Nanobody variants against the DUF3168 domain-containing protein from Phyllobacteriaceae

The target is the DUF3168 domain-containing protein from Phyllobacteriaceae: MTSPAVDLQRAIHALLTADAALVARLGGQKVFDATPPNAAFPYVSFGRTSIYDWSTGTESGTEQLFTIHVWSKAKGKTETLEIMETIRQLIDAAPKELDGHALVNMTLEFAEARYDEDLSVHHGLLRFRAVTEPVG

The starting binder is a nanobody, numbered sequentially along its chain: QWQLVESGGGLVQAGGSLRLSCTASGFTFRIDQMGWYRQTAGNEREWVAFINSDGEANYADSVKGRFTISRDNAKNTVYLQMNSLKPEDTAVYYCAAFRFRGGIADKYWGQGTPVTVSS

Predicted structure:
């Protein structure tokens, strides 16, 4: 049985990399699980995932809190916010099926854009809550 | 009526070169991103290269070092110089243009220009 976290991240990565509008906003295929050294801005990376047991009396399930990060060196926050909105819309519209798991619910829990003065970049954070159940 | 008009495709021997061009006309708004996709029969369109209005270029790994994209902003034209061509570069090449409106991106596609690279 594949980990629900691995299946979800794989599905989200495929969704984001297939979208022509997001690729155009990033200027290329720049959605990373492991960010390459010298990745060109803007880009998207996956962050921390937290996994909790979410089982009913008769069904096994998991709850995941996972994060997506947006990184930009544009002058203001606009590029970061627009990429974040594109990602939110894609995830909101996506089919609710995963390989090996059923996606019961997925919602945006938290979103924030900040300027990181130490790194001189704009950083967007999207945190999603997903509930999955194994199939079979 | 907006148009994206590609030209420069054709038949070339492996190791040869072609230069594609795409001219945008009839747009009443600024184009934010332009570039090239390619498609072989039975497959989805594959991203090749983008250039933004600041002149920043990005390339797919499969073409990096062999292809160069450039832009003439006064003419709303992008060029794709394709060097060291390989048979696997054979595809229909599509010009693409994008307009960003907040969280929405409008997408505009040309009709495509065929490129055949023979061994």

Every structure and every effect on binding described here is computed, not measured.

The first step is F98V, in the binder's CDR3, where Phe98 rests against target Ala20 and Ala24. As a result of F98V, predicted affinity decreases sharply, and the starting design remains the incumbent, the best so far. The variant has no reliable placement on the target. Alanines offer only a shallow surface, and in this background the shorter valine may not cover enough of it.

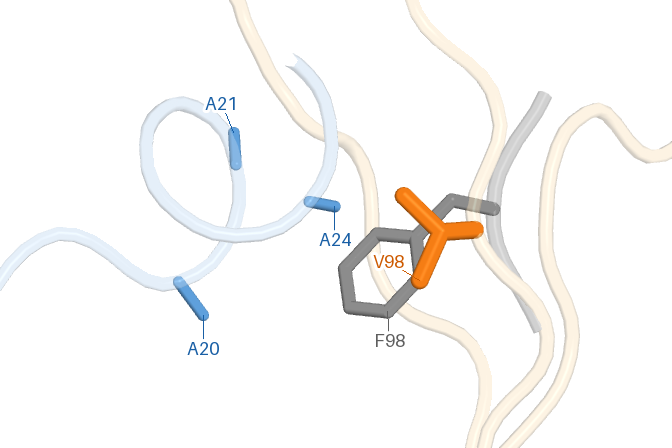
F98V laid onto the earlier design's pose, with the old side chain gray, the new one orange, and target Ala20, Ala21 and Ala24 blue. Throughout, dashed lines are the polar contacts of just the one model drawn; the text goes by what most predictions agree on, which may be fewer bonds.

The next step combines F100T and G102N in CDR3. Binder Phe100 lies against target Ala24 and Arg25, and the Gly102 backbone hydrogen-bonds to that arginine. Against the incumbent, the pair likely loses on binding by a wide margin. No trustworthy pose emerges. Losing the ring or restricting the flexible glycine could each be responsible, and this step cannot separate them.

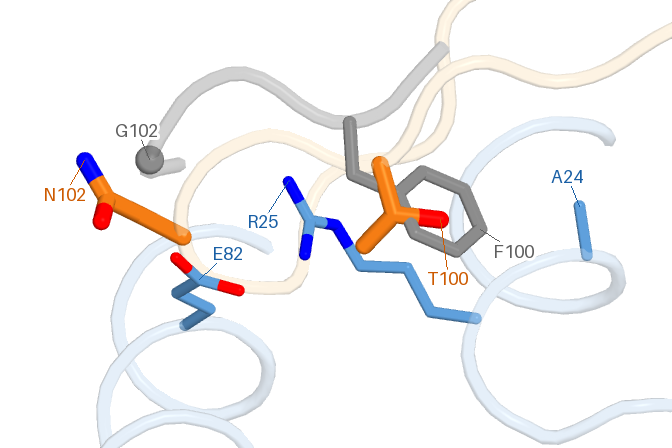
F100T and G102N overlaid on the earlier pose, beside target Ala24, Arg25 and Glu82.

F100S changes only the binder ring that covers target Ala24 and Arg25. Owing to F100S, the modelled complex weakens greatly. Its geometry is uncertain, but a small polar serine probably cannot replace a flat face against the alanine methyl and the long arginine side chain.

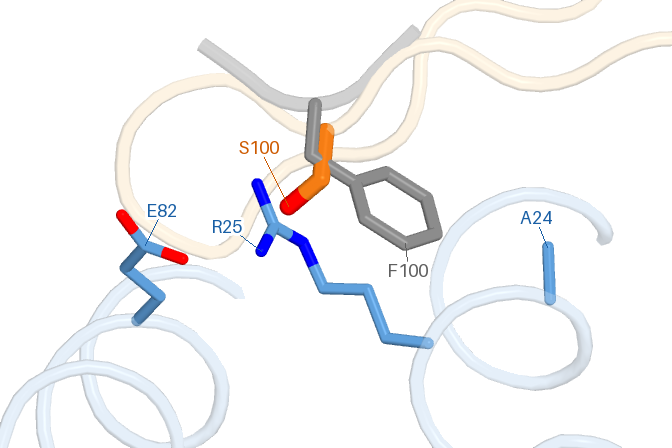
F100S overlaid on the earlier pose, near target Ala24, Arg25 and Glu82.

In CDR2, F50H replaces a binder phenylalanine that touches target Val23, Ala24 and Gly27, where a helix gives way to a loop. As a result of F50H, expected affinity decreases. The new contacts cannot be assigned with confidence. Histidine keeps a ring but is smaller and more polar, which plausibly suits this nonpolar patch less well.

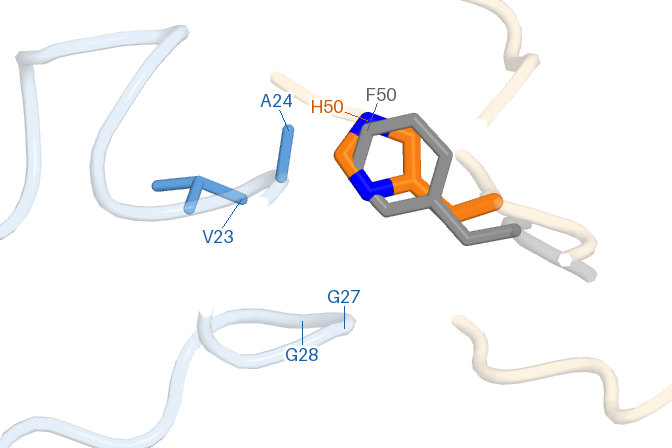
F50H with target Val23, Ala24, Gly27 and Gly28.

In CDR1, Q33R replaces binder Gln33, which leans on target Ala24 and hydrogen-bonds to its backbone. Against the incumbent, Q33R likely loses heavily on binding. There is no dependable pose to inspect. Arginine may be too long for the space, and it would bring positive charge near target Arg25.

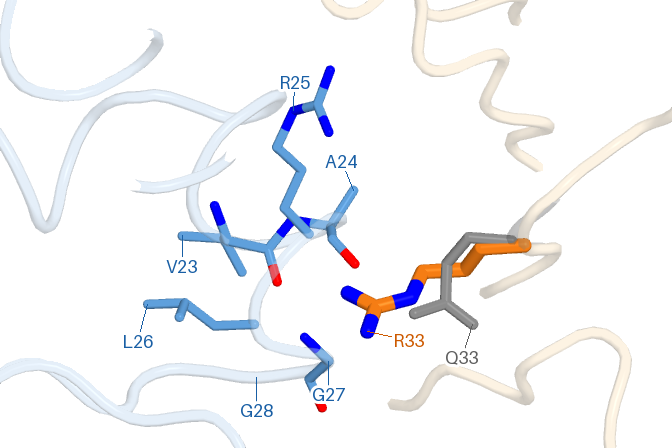
Q33R overlaid on the earlier pose, with the target stretch from Val23 to Gly28.

F98D puts an acid in place of the binder ring over target Ala20 and Ala24. Owing to F98D, the complex is predicted to weaken severely. The binder's position is unresolved. A likely cost is stripping water from a carboxylate beside methyl groups that offer it no hydrogen bonds in return.

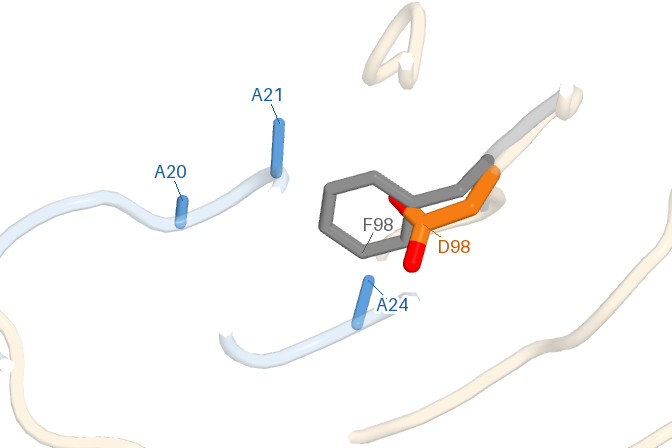
F98D overlaid on the earlier pose, facing target Ala20, Ala21 and Ala24.

G103S adds a side chain to CDR3 at Gly103, whose backbone hydrogen-bonds to target Thr86 on another helix. As a result of G103S, predicted affinity increases, and this variant becomes the incumbent. The Ser103 backbone bonds to target Arg25 instead, and the residue sits against target Glu85. Binder Phe98 also reaches target Ala21. The small polar side chain may fill a gap and help seat the loop between the helices.

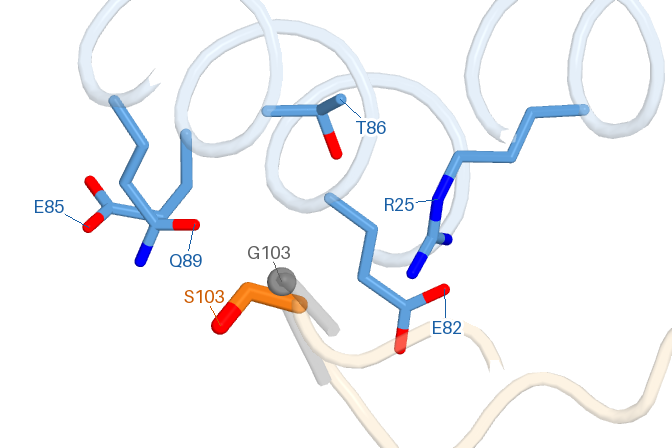
G103S among target Arg25, Glu82, Glu85, Thr86 and Gln89.

With Ser103 carried forward, the next step pairs F100Y with A105V. Binder Phe100 covers target Ala24 and Arg25, while binder Ala105 touches target Ala21. Against the incumbent, the pair likely loses a great deal of binding strength. No clear arrangement is found. Both replacements add bulk, so crowding is plausible, though neither can be blamed individually.

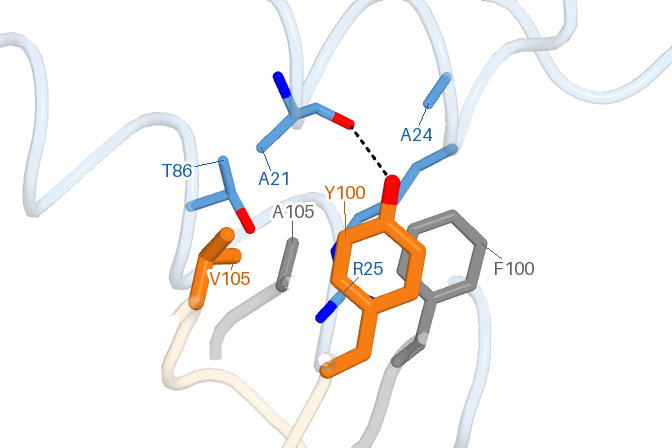
F100Y and A105V with target Ala21, Ala24, Arg25 and Thr86.

F98L and S103T come together in CDR3. Phe98 now spans target Ala20, Ala21 and Ala24, and binder Ser103 meets target Arg25 and Glu85. Owing to these replacements, the computed complex weakens greatly. Its contacts are uncertain. Leucine lacks the flat ring and threonine adds a branch next to the backbone, and either might unsettle the loop.

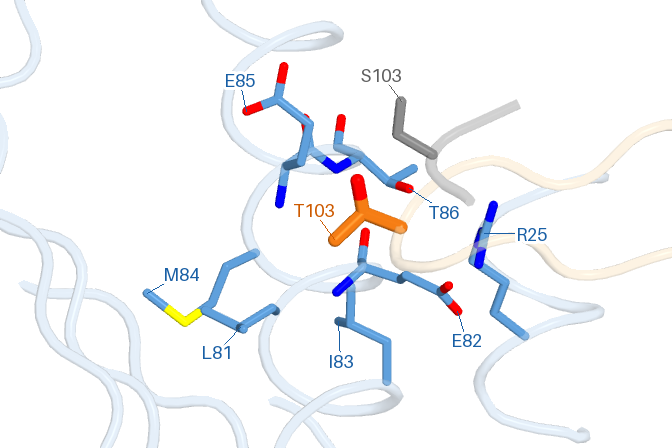
S103T overlaid on the earlier pose, near target Arg25, Glu82, Glu85 and Thr86.

S103R alone replaces the binder serine that lies against target Glu85 and bonds through its backbone to target Arg25. As a result of S103R, expected affinity falls steeply. The variant finds no convincing pose. Although target glutamates are nearby, arginine may be too large here, or may be repelled by target Arg25.

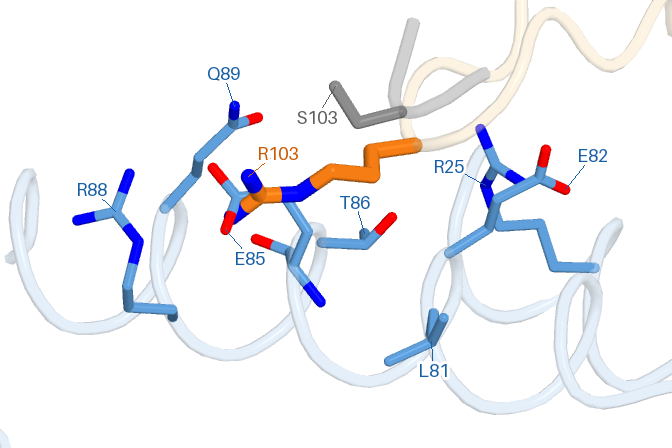
S103R overlaid on the earlier pose, near target Arg25, Glu82, Glu85 and Arg88.

F98V is now tried with Ser103 present, removing the binder ring from target Ala20, Ala21 and Ala24. Against the incumbent, F98V likely loses on binding by a large margin. Placement is again unreliable, which suggests that Ser103 alone does not make up for the smaller side chain.

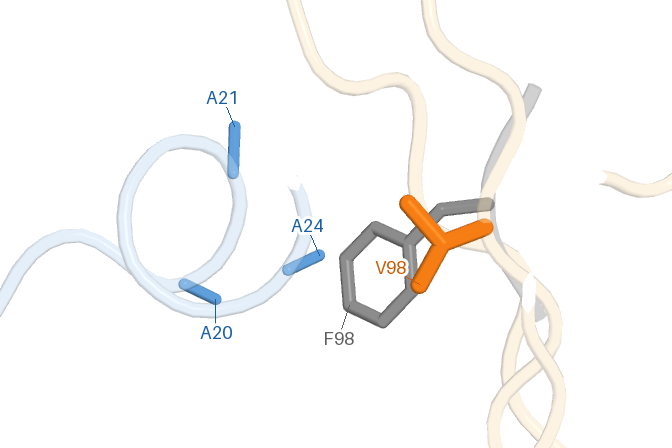
F98V overlaid on the earlier pose, beside target Ala20, Ala21 and Ala24.

F100W enlarges the binder ring that rests on target Ala24 and Arg25. Owing to F100W, the predicted complex weakens drastically. No firm contacts can be read from it. Aromatic character alone seems insufficient, perhaps because the indole does not fit where the phenyl ring does.

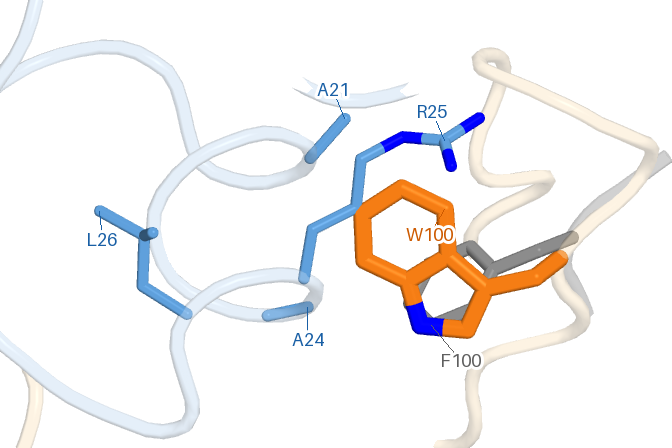
F100W overlaid on the earlier pose, with target Ala21, Ala24, Arg25 and Leu26.

F100V puts a short, branched side chain at the same binder position, opposite target Ala24 and Arg25. As a result of F100V, modelled affinity drops sharply. The pose is undetermined. Valine is nonpolar but probably lacks the reach and flat shape needed to lie along the arginine.

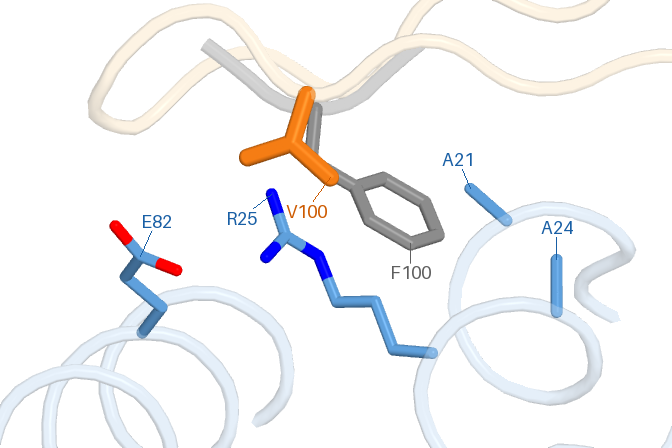
F100V overlaid on the earlier pose, with target Ala21, Ala24, Arg25 and Glu82.

Q33V replaces the CDR1 glutamine that touches target Ala24 and bonds to its backbone. Against the incumbent, Q33V likely wins on binding, and it is carried forward with Ser103. Val33 gives up the hydrogen bond but still touches the alanine. Binder Trp109 gains contact with target Ala20, while binder Phe50 leaves target Gly27 and binder Ala105 leaves target Ala21. A compact nonpolar group may match the alanine better and let the binder settle differently on the helix.

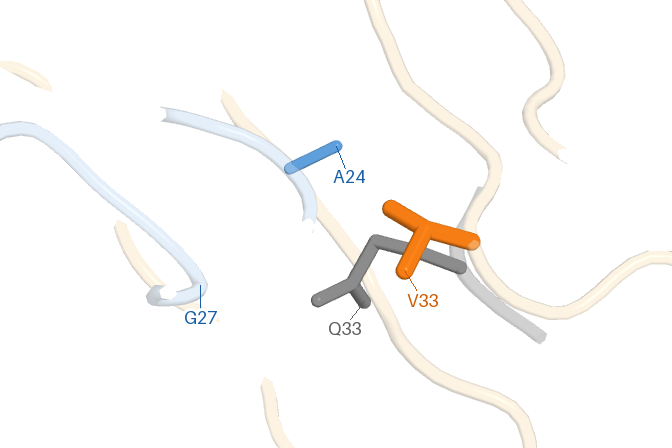
Q33V beside target Ala24 and Gly27.

G102L adds a side chain to the CDR3 glycine whose backbone bonds to target Arg25. Owing to G102L, the complex is expected to weaken greatly. No reliable structure results. The loop may need a backbone shape that glycine adopts easily, or leucine may sit poorly near the charged target Glu82.

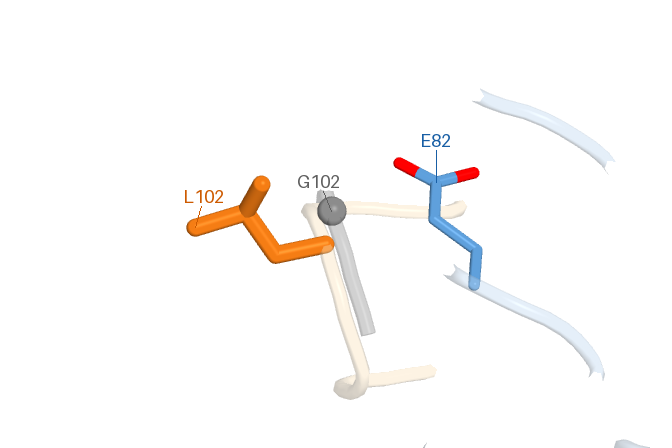
G102L next to target Glu82.

F100L and S103K change both the binder ring over target Ala24 and Arg25 and the binder serine at target Arg25 and Glu85. As a result of the pair, predicted affinity decreases steeply. The binder cannot be placed with any certainty. Loss of the ring and a long cation at 103 both echo earlier losses, but their shares here are unknown.

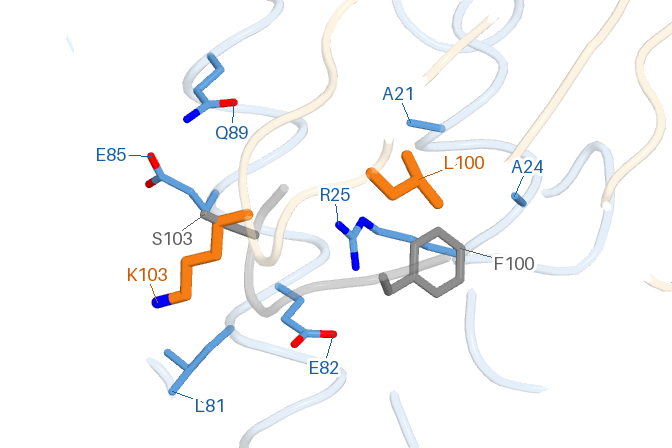
F100L and S103K with target Ala24, Arg25, Glu82 and Glu85.

V33I lengthens by one carbon the binder side chain touching target Ala24. Against the incumbent, V33I likely loses on binding, so Val33 stays. Ile33 still meets the alanine, and binder Ala105 regains target Ala21, but binder Trp109 loses target Ala20. The extra bulk may partly undo the seating that valine allows.

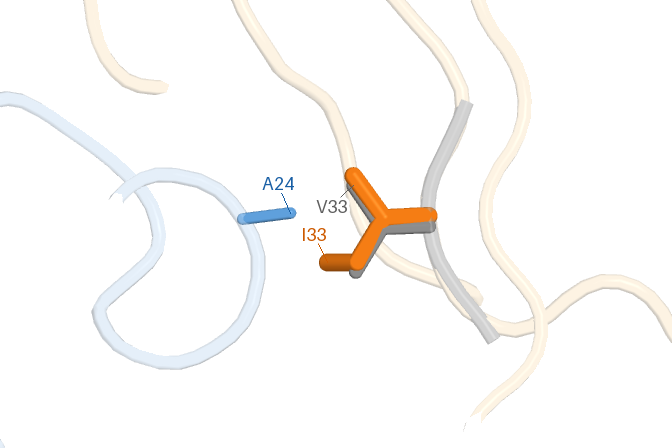
V33I facing target Ala24.

N58S in CDR2 is paired with F98V in CDR3. Binder Asn58 touches target Gly27 and bonds to its backbone, and binder Phe98 covers target Ala20, Ala21 and Ala24. Owing to the pair, the modelled complex strengthens, and this variant becomes the incumbent. Ser58 only grazes target Gly27 and Gly28, while Val98 keeps target Ala20 and Ala24. Binder Tyr37 gains hydrogen bonds to the backbone of target Ala18 and Ala20, binder Phe50 reaches target Ala20, and binder Ile104 loses its backbone bond to target Arg25.

The smaller side chains may let the framework approach the helix more closely. Because F98V is a large predicted loss in earlier backgrounds, its effect appears to depend on Ser58, Val33 or both. Neither replacement is tested alone with Val33, so the credit belongs to the pair.

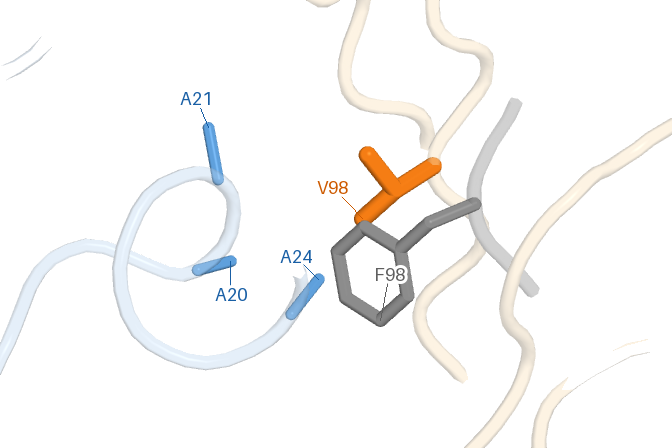
F98V with target Ala20, Ala21 and Ala24.

The best design overall carries Q33V, N58S, F98V and G103S, has a confidently modelled interface, and is predicted to bind far better than the start: QWQLVESGGGLVQAGGSLRLSCTASGFTFRIDVMGWYRQTAGNEREWVAFINSDGEASYADSVKGRFTISRDNAKNTVYLQMNSLKPEDTAVYYCAAVRFRGSIADKYWGQGTPVTVSS

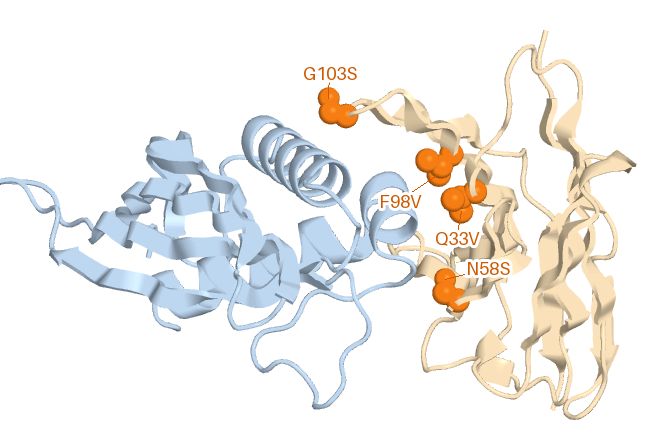
The whole final complex, with the target pale blue, the binder pale orange and the side chains that differ from the start as orange spheres.

The predictions favor closely fitted nonpolar cover for target Ala20, Ala21, Val23 and Ala24. In the best design, binder Val33, Phe50, Val98 and Phe100 supply it, along with framework Trp47 and Trp109. Polar contacts border this patch: binder Tyr37 bonds to the target backbone, the binder Gly102 backbone holds target Arg25, and binder Lys107 forms a salt bridge with target Asp19. Binder positions 37, 47, 107 and 109 are never varied, so their roles rest on the modelled contacts alone.

On the binder, the predictions favor valine at 33 over glutamine, isoleucine or arginine, and phenylalanine at 50 over histidine. They also favor phenylalanine at 100, glycine at 102 and a small serine at 103, against target Glu85. Position 98 depends on its surroundings, with valine favored only in the design that also has Val33 and Ser58. They disfavor the charged residues tried at 33, 98 and 103, added bulk at 102, and both smaller and larger substitutes for Phe100.